Client: My target is methionine--tRNA ligase, possibly just one domain of it, and my binder is a nanobody.

Target: MESQQQQAAPAAQQPAAAPAPIPATITYDDFAKLALRVATIVEAAAIEKSKKLLRLQIDLGNNERRQILAGIKEHYAPEQLVGRQIVVIANLAPREVIKGETSYGMLLAAHDAATGKVILVAPSDVAGPGSKVS

Starting design: QVQLQESGGGLVQPGGSLRLSCIASGRTSSISFMGWFRQVPGKERTFVSGILWAYDPTYYVNSVKGRFTISRDRAKNTVYLQMNSLKPEDTAVYYCAALIINDPLRYWGQGTQVTVSS

Predicted starting complex, target first:
Amino acid sequence: MESQQQQAAPAAQQPAAAPAPIPATITYDDFAKLALRVATIVEAAAIEKSKKLLRLQIDLGNNERRQILAGIKEHYAPEQLVGRQIVVIANLAPREVIKGETSYGMLLAAHDAATGKVILVAPSDVAGPGSKVS
Amino acid sequence: QVQLQESGGGLVQPGGSLRLSCIASGRTSSISFMGWFRQVPGKERTFVSGILWAYDPTYYVNSVKGRFTISRDRAKNTVYLQMNSLKPEDTAVYYCAALIINDPLRYWGQGTQVTVSS
């Protein structure tokens, strides 16, 4: 009886009405599994085969750098991003998002339904790269 | 709301050195990041080096690591780029750039020419 596949709705092309309901509650232990960290973007580049993806190199502190891919190309030019801080989930399983390009984490962004803007989530003041976010 | 003034560019022979300076004025109390980009005619502006204003991390594009050193004097709102072992491919206009906390804009200086040739 569970053979029906659900398809994600296309992103709205005009201001949306209300946001989706909040999912069921989770425990603190569920939240504690997430490695949320401040990172500094140190390189950004367009991916030629993608209208939506940028390739980012991020500094997670303690000499750790890594690549993430983010669907923000339509909202940010690469030169706007170098030096900006973001919040990332650092322990998301690696994913080959587009052929030949693997992402090793995910940045957080607000999706403003009223304007269609994608707005990066960042600390309100400069934080050391790798700072825990809780 | 922040103005940036570069200085220190010029003509130098390969293997030589230059020191660039950039002083920030205006609303400088919330600078989060300052750095240097460079541009060759007909190409995009590309990152060279930068520094988190309140912290120790410094950043460099690979082609300049070991040759260029970024530093700052927070009291003077000034960032410096010491460029050693200069190569002809370092020839470009060098732009100072700054980010301000809670400001979506990146601020740019007018640029200073660095020319490395015999």

How does it sit?

Consultant: Numbering runs sequentially along each chain, not by an antibody scheme. The structures and all changes in binding are computed predictions, not measurements.

The nanobody's F33, F37, F47 and L99 cover the target's V82, G83 and R84. In CDR2, L52, Y55 and P57 lie along the target's V126 to P129 loop, while Y59 reaches T40, V42 and D59. In CDR3, I101 meets the target's D125 and V126, the P104 backbone hydrogen-bonds to R84, and R106 bonds to the backbone of E79 and V82. The nanobody's E44 sits near the target's like-charged E79.

Client: What does Y59L do in CDR2?

Consultant: It is predicted to weaken binding greatly. The tyrosine rests on the target's T40, V42 and D59 and hydrogen-bonds to D59, whereas the leucine variant has no reliable pose. Leucine probably lacks the reach and the hydroxyl that this partly polar patch needs.

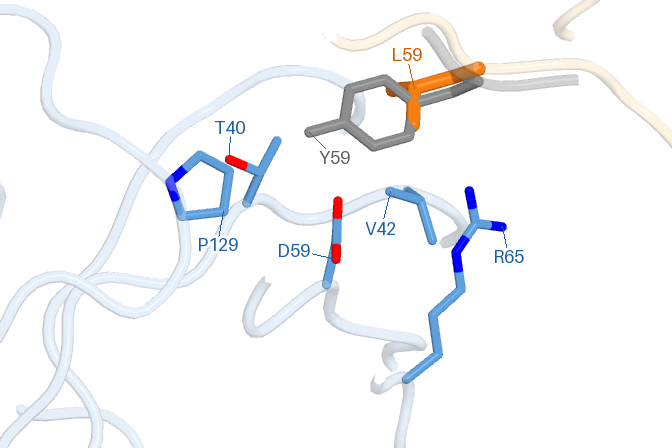
Y59L near the target's T40, V42 and D59, with the old side chain gray, the new one orange and target residues blue. Throughout, dashed lines are the polar contacts of just the one model drawn; a bond that most other predictions lack is treated as absent in the text.

Client: And L105E, in CDR3?

Consultant: Predicted binding is essentially unchanged. Leucine and glutamate both only graze the target's R84, so the added charge apparently finds no useful partner. The starting design stays the current lead.

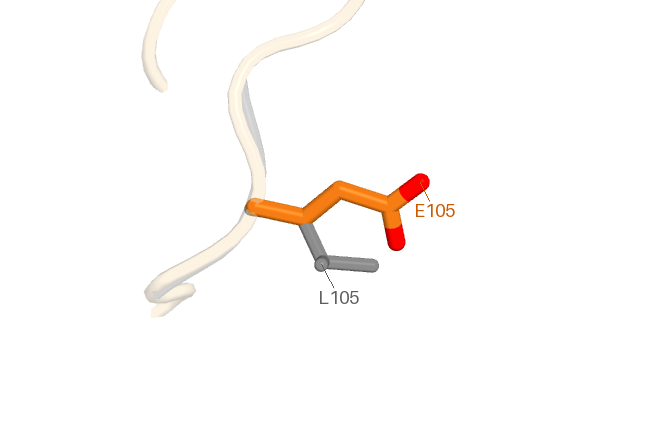
L105E, with no target residue near enough to draw.

Client: What about Y55I, in CDR2?

Consultant: The predicted effect is positive, making this the current lead. Tyrosine spans the target's V126, A127 and G128, while isoleucine touches only V126. The nanobody's Y59 also gains a hydrogen bond to the target's T40. A compact hydrophobic side chain may let CDR2 settle better.

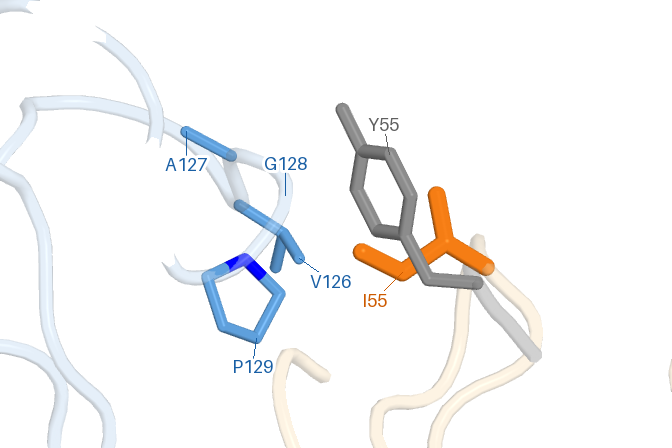
Y55I beside the target's V126 to P129.

Client: How does S32D fare in CDR1?

Consultant: It is expected to weaken binding sharply. Serine just brushes the target's V126, and aspartate presses against it. Placing a charge against a hydrophobic side chain, near the target's acidic D125, is plausibly costly.

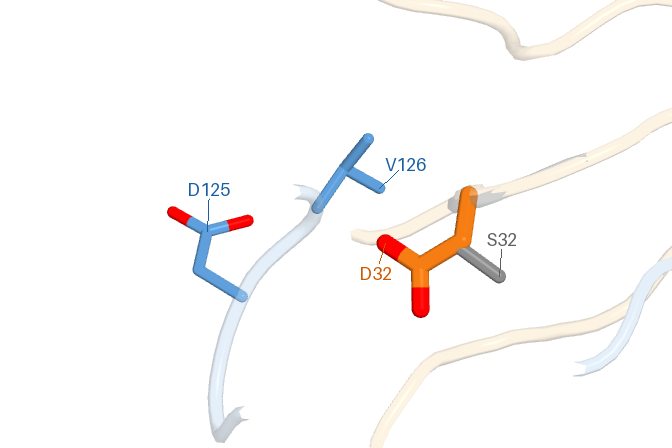
S32D with the target's D125 and V126.

Client: And F33N, next door?

Consultant: The predicted effect is strongly negative. Phenylalanine lies on the target's G83, and with asparagine no dependable pose emerges. Glycine leaves the backbone exposed to a flat ring, a fit that a small polar amide probably cannot reproduce.

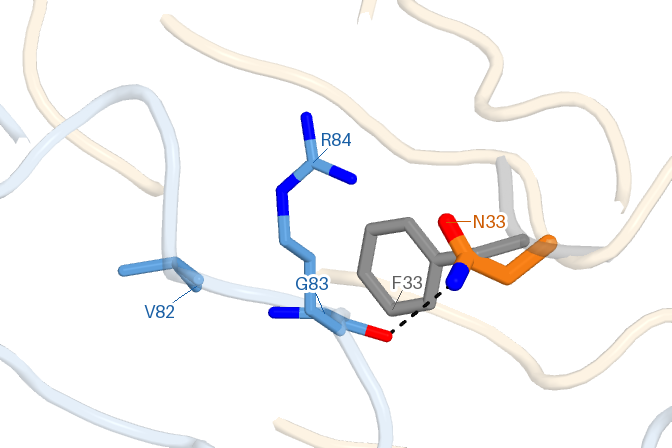
F33N by the target's V82, G83 and R84.

Client: What happens with P57V in CDR2?

Consultant: This mutation is predicted to strengthen binding, and it joins Y55I in the current lead. Both residues rest on the target's P129, so the contacts don't explain the gain. Valine might give the loop more freedom while keeping the contact hydrophobic.

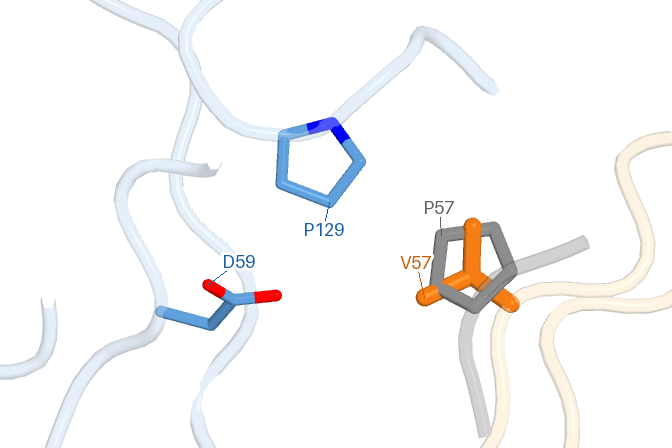
P57V near the target's D59 and P129.

Client: How about I101Y/R106K, both in CDR3?

Consultant: Together they are predicted to weaken binding. In the current lead, I101 touches only the target's D125. Tyrosine spreads over S124 to V126 and hydrogen-bonds to D125 and the V126 backbone. R106 by now bonds to the target's backbone at E79, Q80 and V82; lysine keeps two of those bonds but merely leans on Q80. The nanobody's L52 also regains contact with V126. The added contacts evidently don't guarantee a gain, and neither mutation can be blamed alone.

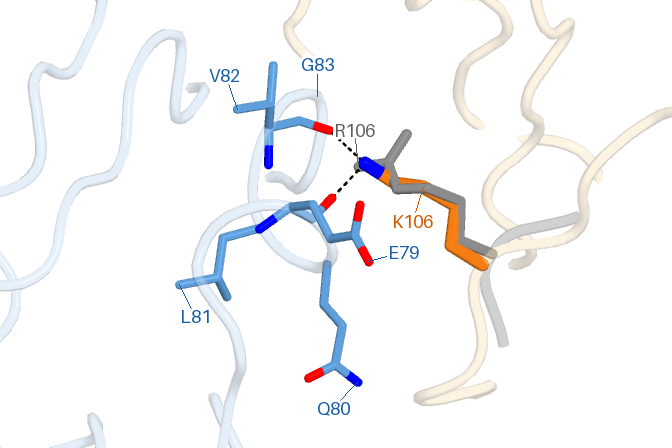
R106K along the target's E79 to G83.

Client: What comes of S32G/F33Y in CDR1?

Consultant: The predicted effect is large and negative. The current lead's light touch of S32 on the target's V126 and its F33 contact with G83 give way to an uncertain pose. Glycine may loosen the loop, or the hydroxyl may not fit, but this round cannot separate them.

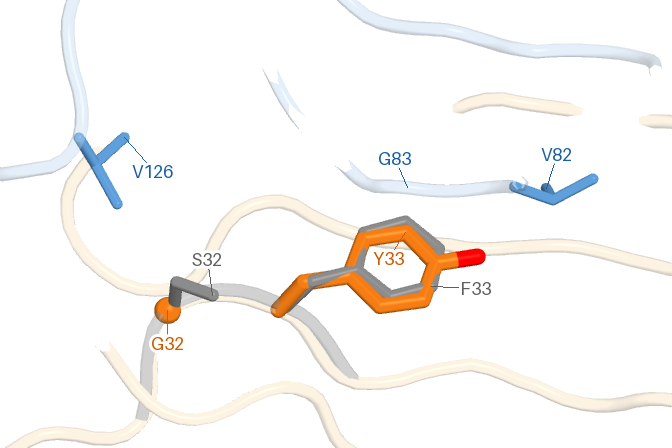
S32G/F33Y laid onto the earlier design's pose, with the target's V82, G83 and V126.

Client: And Y59M, in CDR2?

Consultant: Binding is predicted to weaken markedly. Methionine still lies against the target's T40 and V42, but loses the D59 contact and the hydrogen bonds to T40 and D59. L52 picking up the target's V126 does not compensate. Taken with leucine, this suggests that hydrophobic bulk alone cannot replace the tyrosine.

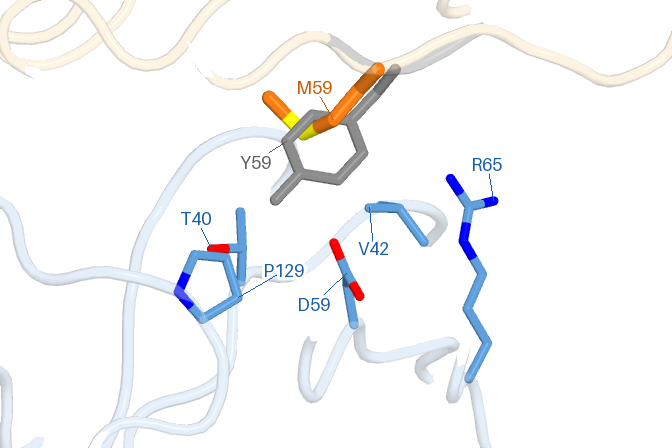
Y59M near the target's T40, V42 and D59.

Client: What about S30R/R106N, in CDR1 and CDR3?

Consultant: The pair is predicted to strengthen binding and enters the current lead. S30 has no lasting target contact, and arginine only skims the target's S124. Asparagine at 106 keeps the bond to the E79 backbone, gives up those to Q80 and V82, rests on Q80 and adds a hydrogen bond to R84. The nanobody's L52 and W108 gain contacts with V126 and E79, respectively. A neutral amide may suit the neighborhood of the positive R84, though neither mutation is tested alone.

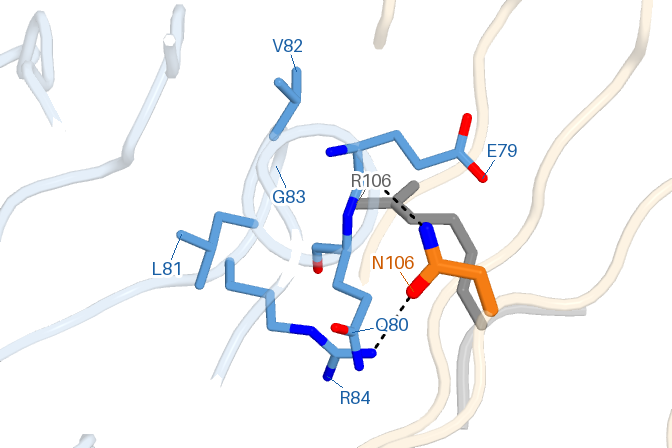
R106N along the target's E79 to R84.

Client: How does I31R do in CDR1?

Consultant: Its predicted effect is strongly negative. I31 makes no steady contact with the target, yet the arginine variant has no trustworthy pose. The contacts don't explain this; isoleucine may support the loop's own shape.

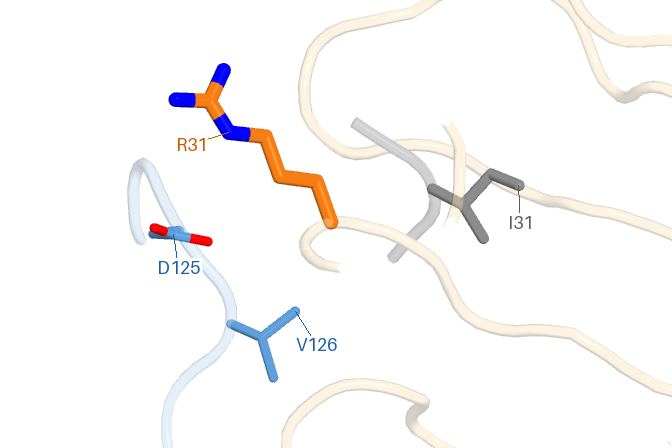
I31R near the target's D125 and V126.

Client: And its neighbor, S32L?

Consultant: That is predicted to weaken binding. Serine's faint contact with the target's V126 is replaced by leucine lying against Q85. Since aspartate also loses ground, there may be little room here for anything larger than serine.

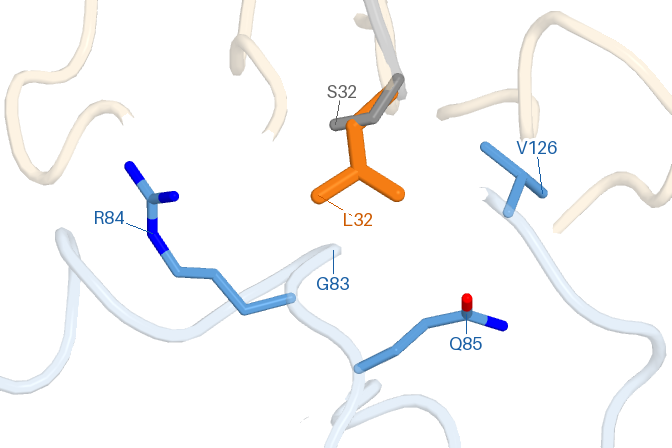
S32L among the target's G83, R84, Q85 and V126.

Client: What does I31R/L105D give?

Consultant: A large weakening of predicted binding. Arginine, unlike I31, grazes the target's S124 to V126, while aspartate loses L105's slight contact with R84. The nanobody's I101 gains S124 and V126, but L99 leaves G83, and the D103 and P104 backbones lose their hydrogen bonds to R84. I31R is damaging by itself, so L105D's share is unclear.

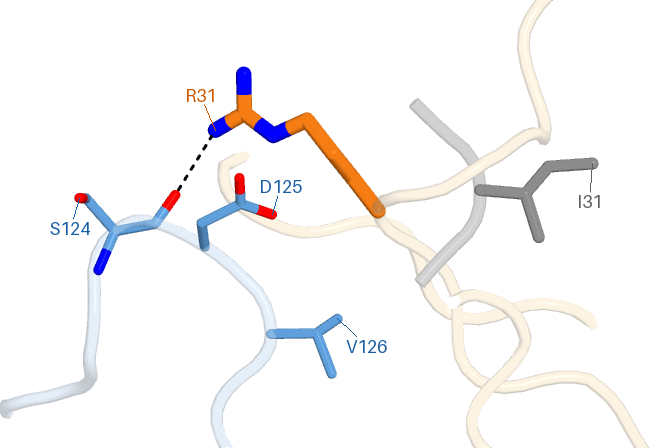
I31R with the target's S124 to V126, the old binder laid onto the new pose.

Client: And I101T, in CDR3?

Consultant: The predicted effect is neutral, and the mutation is not kept. Isoleucine touches the target's D125, and threonine touches S124 instead. This polar stretch seems to accept either branched side chain.

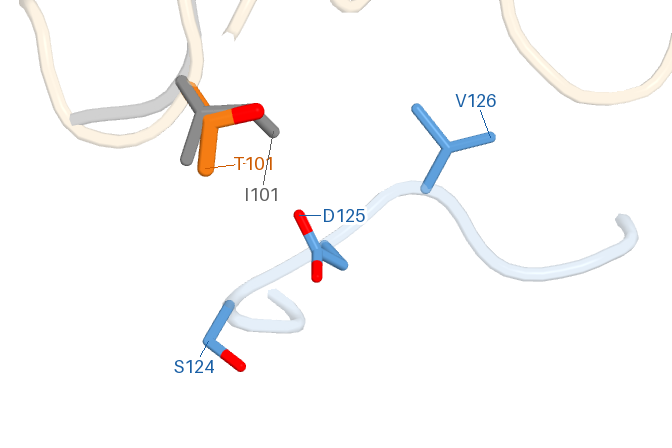
I101T beside the target's S124, D125 and V126.

Client: What about F33W, in CDR1?

Consultant: It is predicted to weaken binding severely. Phenylalanine's contact with the target's G83 gives way to no convincing pose. With asparagine also faring badly, the site seems to need a close match in size and shape, beyond just an aromatic ring.

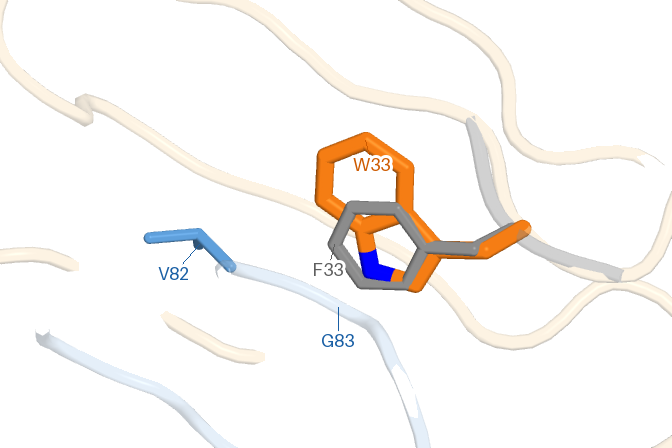
F33W laid onto the earlier design's pose, with the target's V82 and G83.

Client: Which design comes out best overall?

Consultant: The one carrying S30R/Y55I/P57V/R106N, which is predicted to bind far more strongly than the start. Its modelled interface is confident and includes a salt bridge from the nanobody's R45 to the target's E79.

Final design: QVQLQESGGGLVQPGGSLRLSCIASGRTSRISFMGWFRQVPGKERTFVSGILWAIDVTYYVNSVKGRFTISRDRAKNTVYLQMNSLKPEDTAVYYCAALIINDPLNYWGQGTQVTVSS

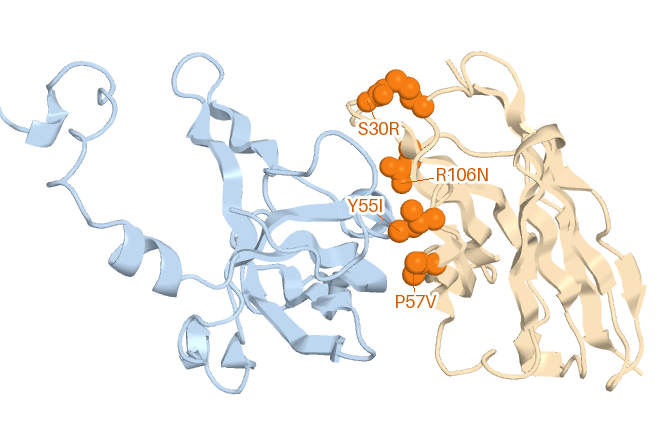
The whole final complex, with the target pale blue, the binder pale orange and side chains that differ from the start as orange spheres.

Client: So what does this target want from a binder?

Consultant: The predictions favor two anchors on the nanobody: phenylalanine at 33 over the target's G83, and tyrosine at 59 bonding to T40 and D59. They favor compact hydrophobic residues at 55 and 57, against the target's V126 and P129. Asparagine at 106, bonding to E79 and R84, is favored together with arginine at 30. The nanobody's F37, F47 and L99 cover V82 to R84 in the best design, though they are never varied.

Positions 101 and 105 tolerate threonine and glutamate without gain. The predictions argue against enlarging S32, putting arginine at 31, or replacing either anchor, even with a seemingly similar side chain.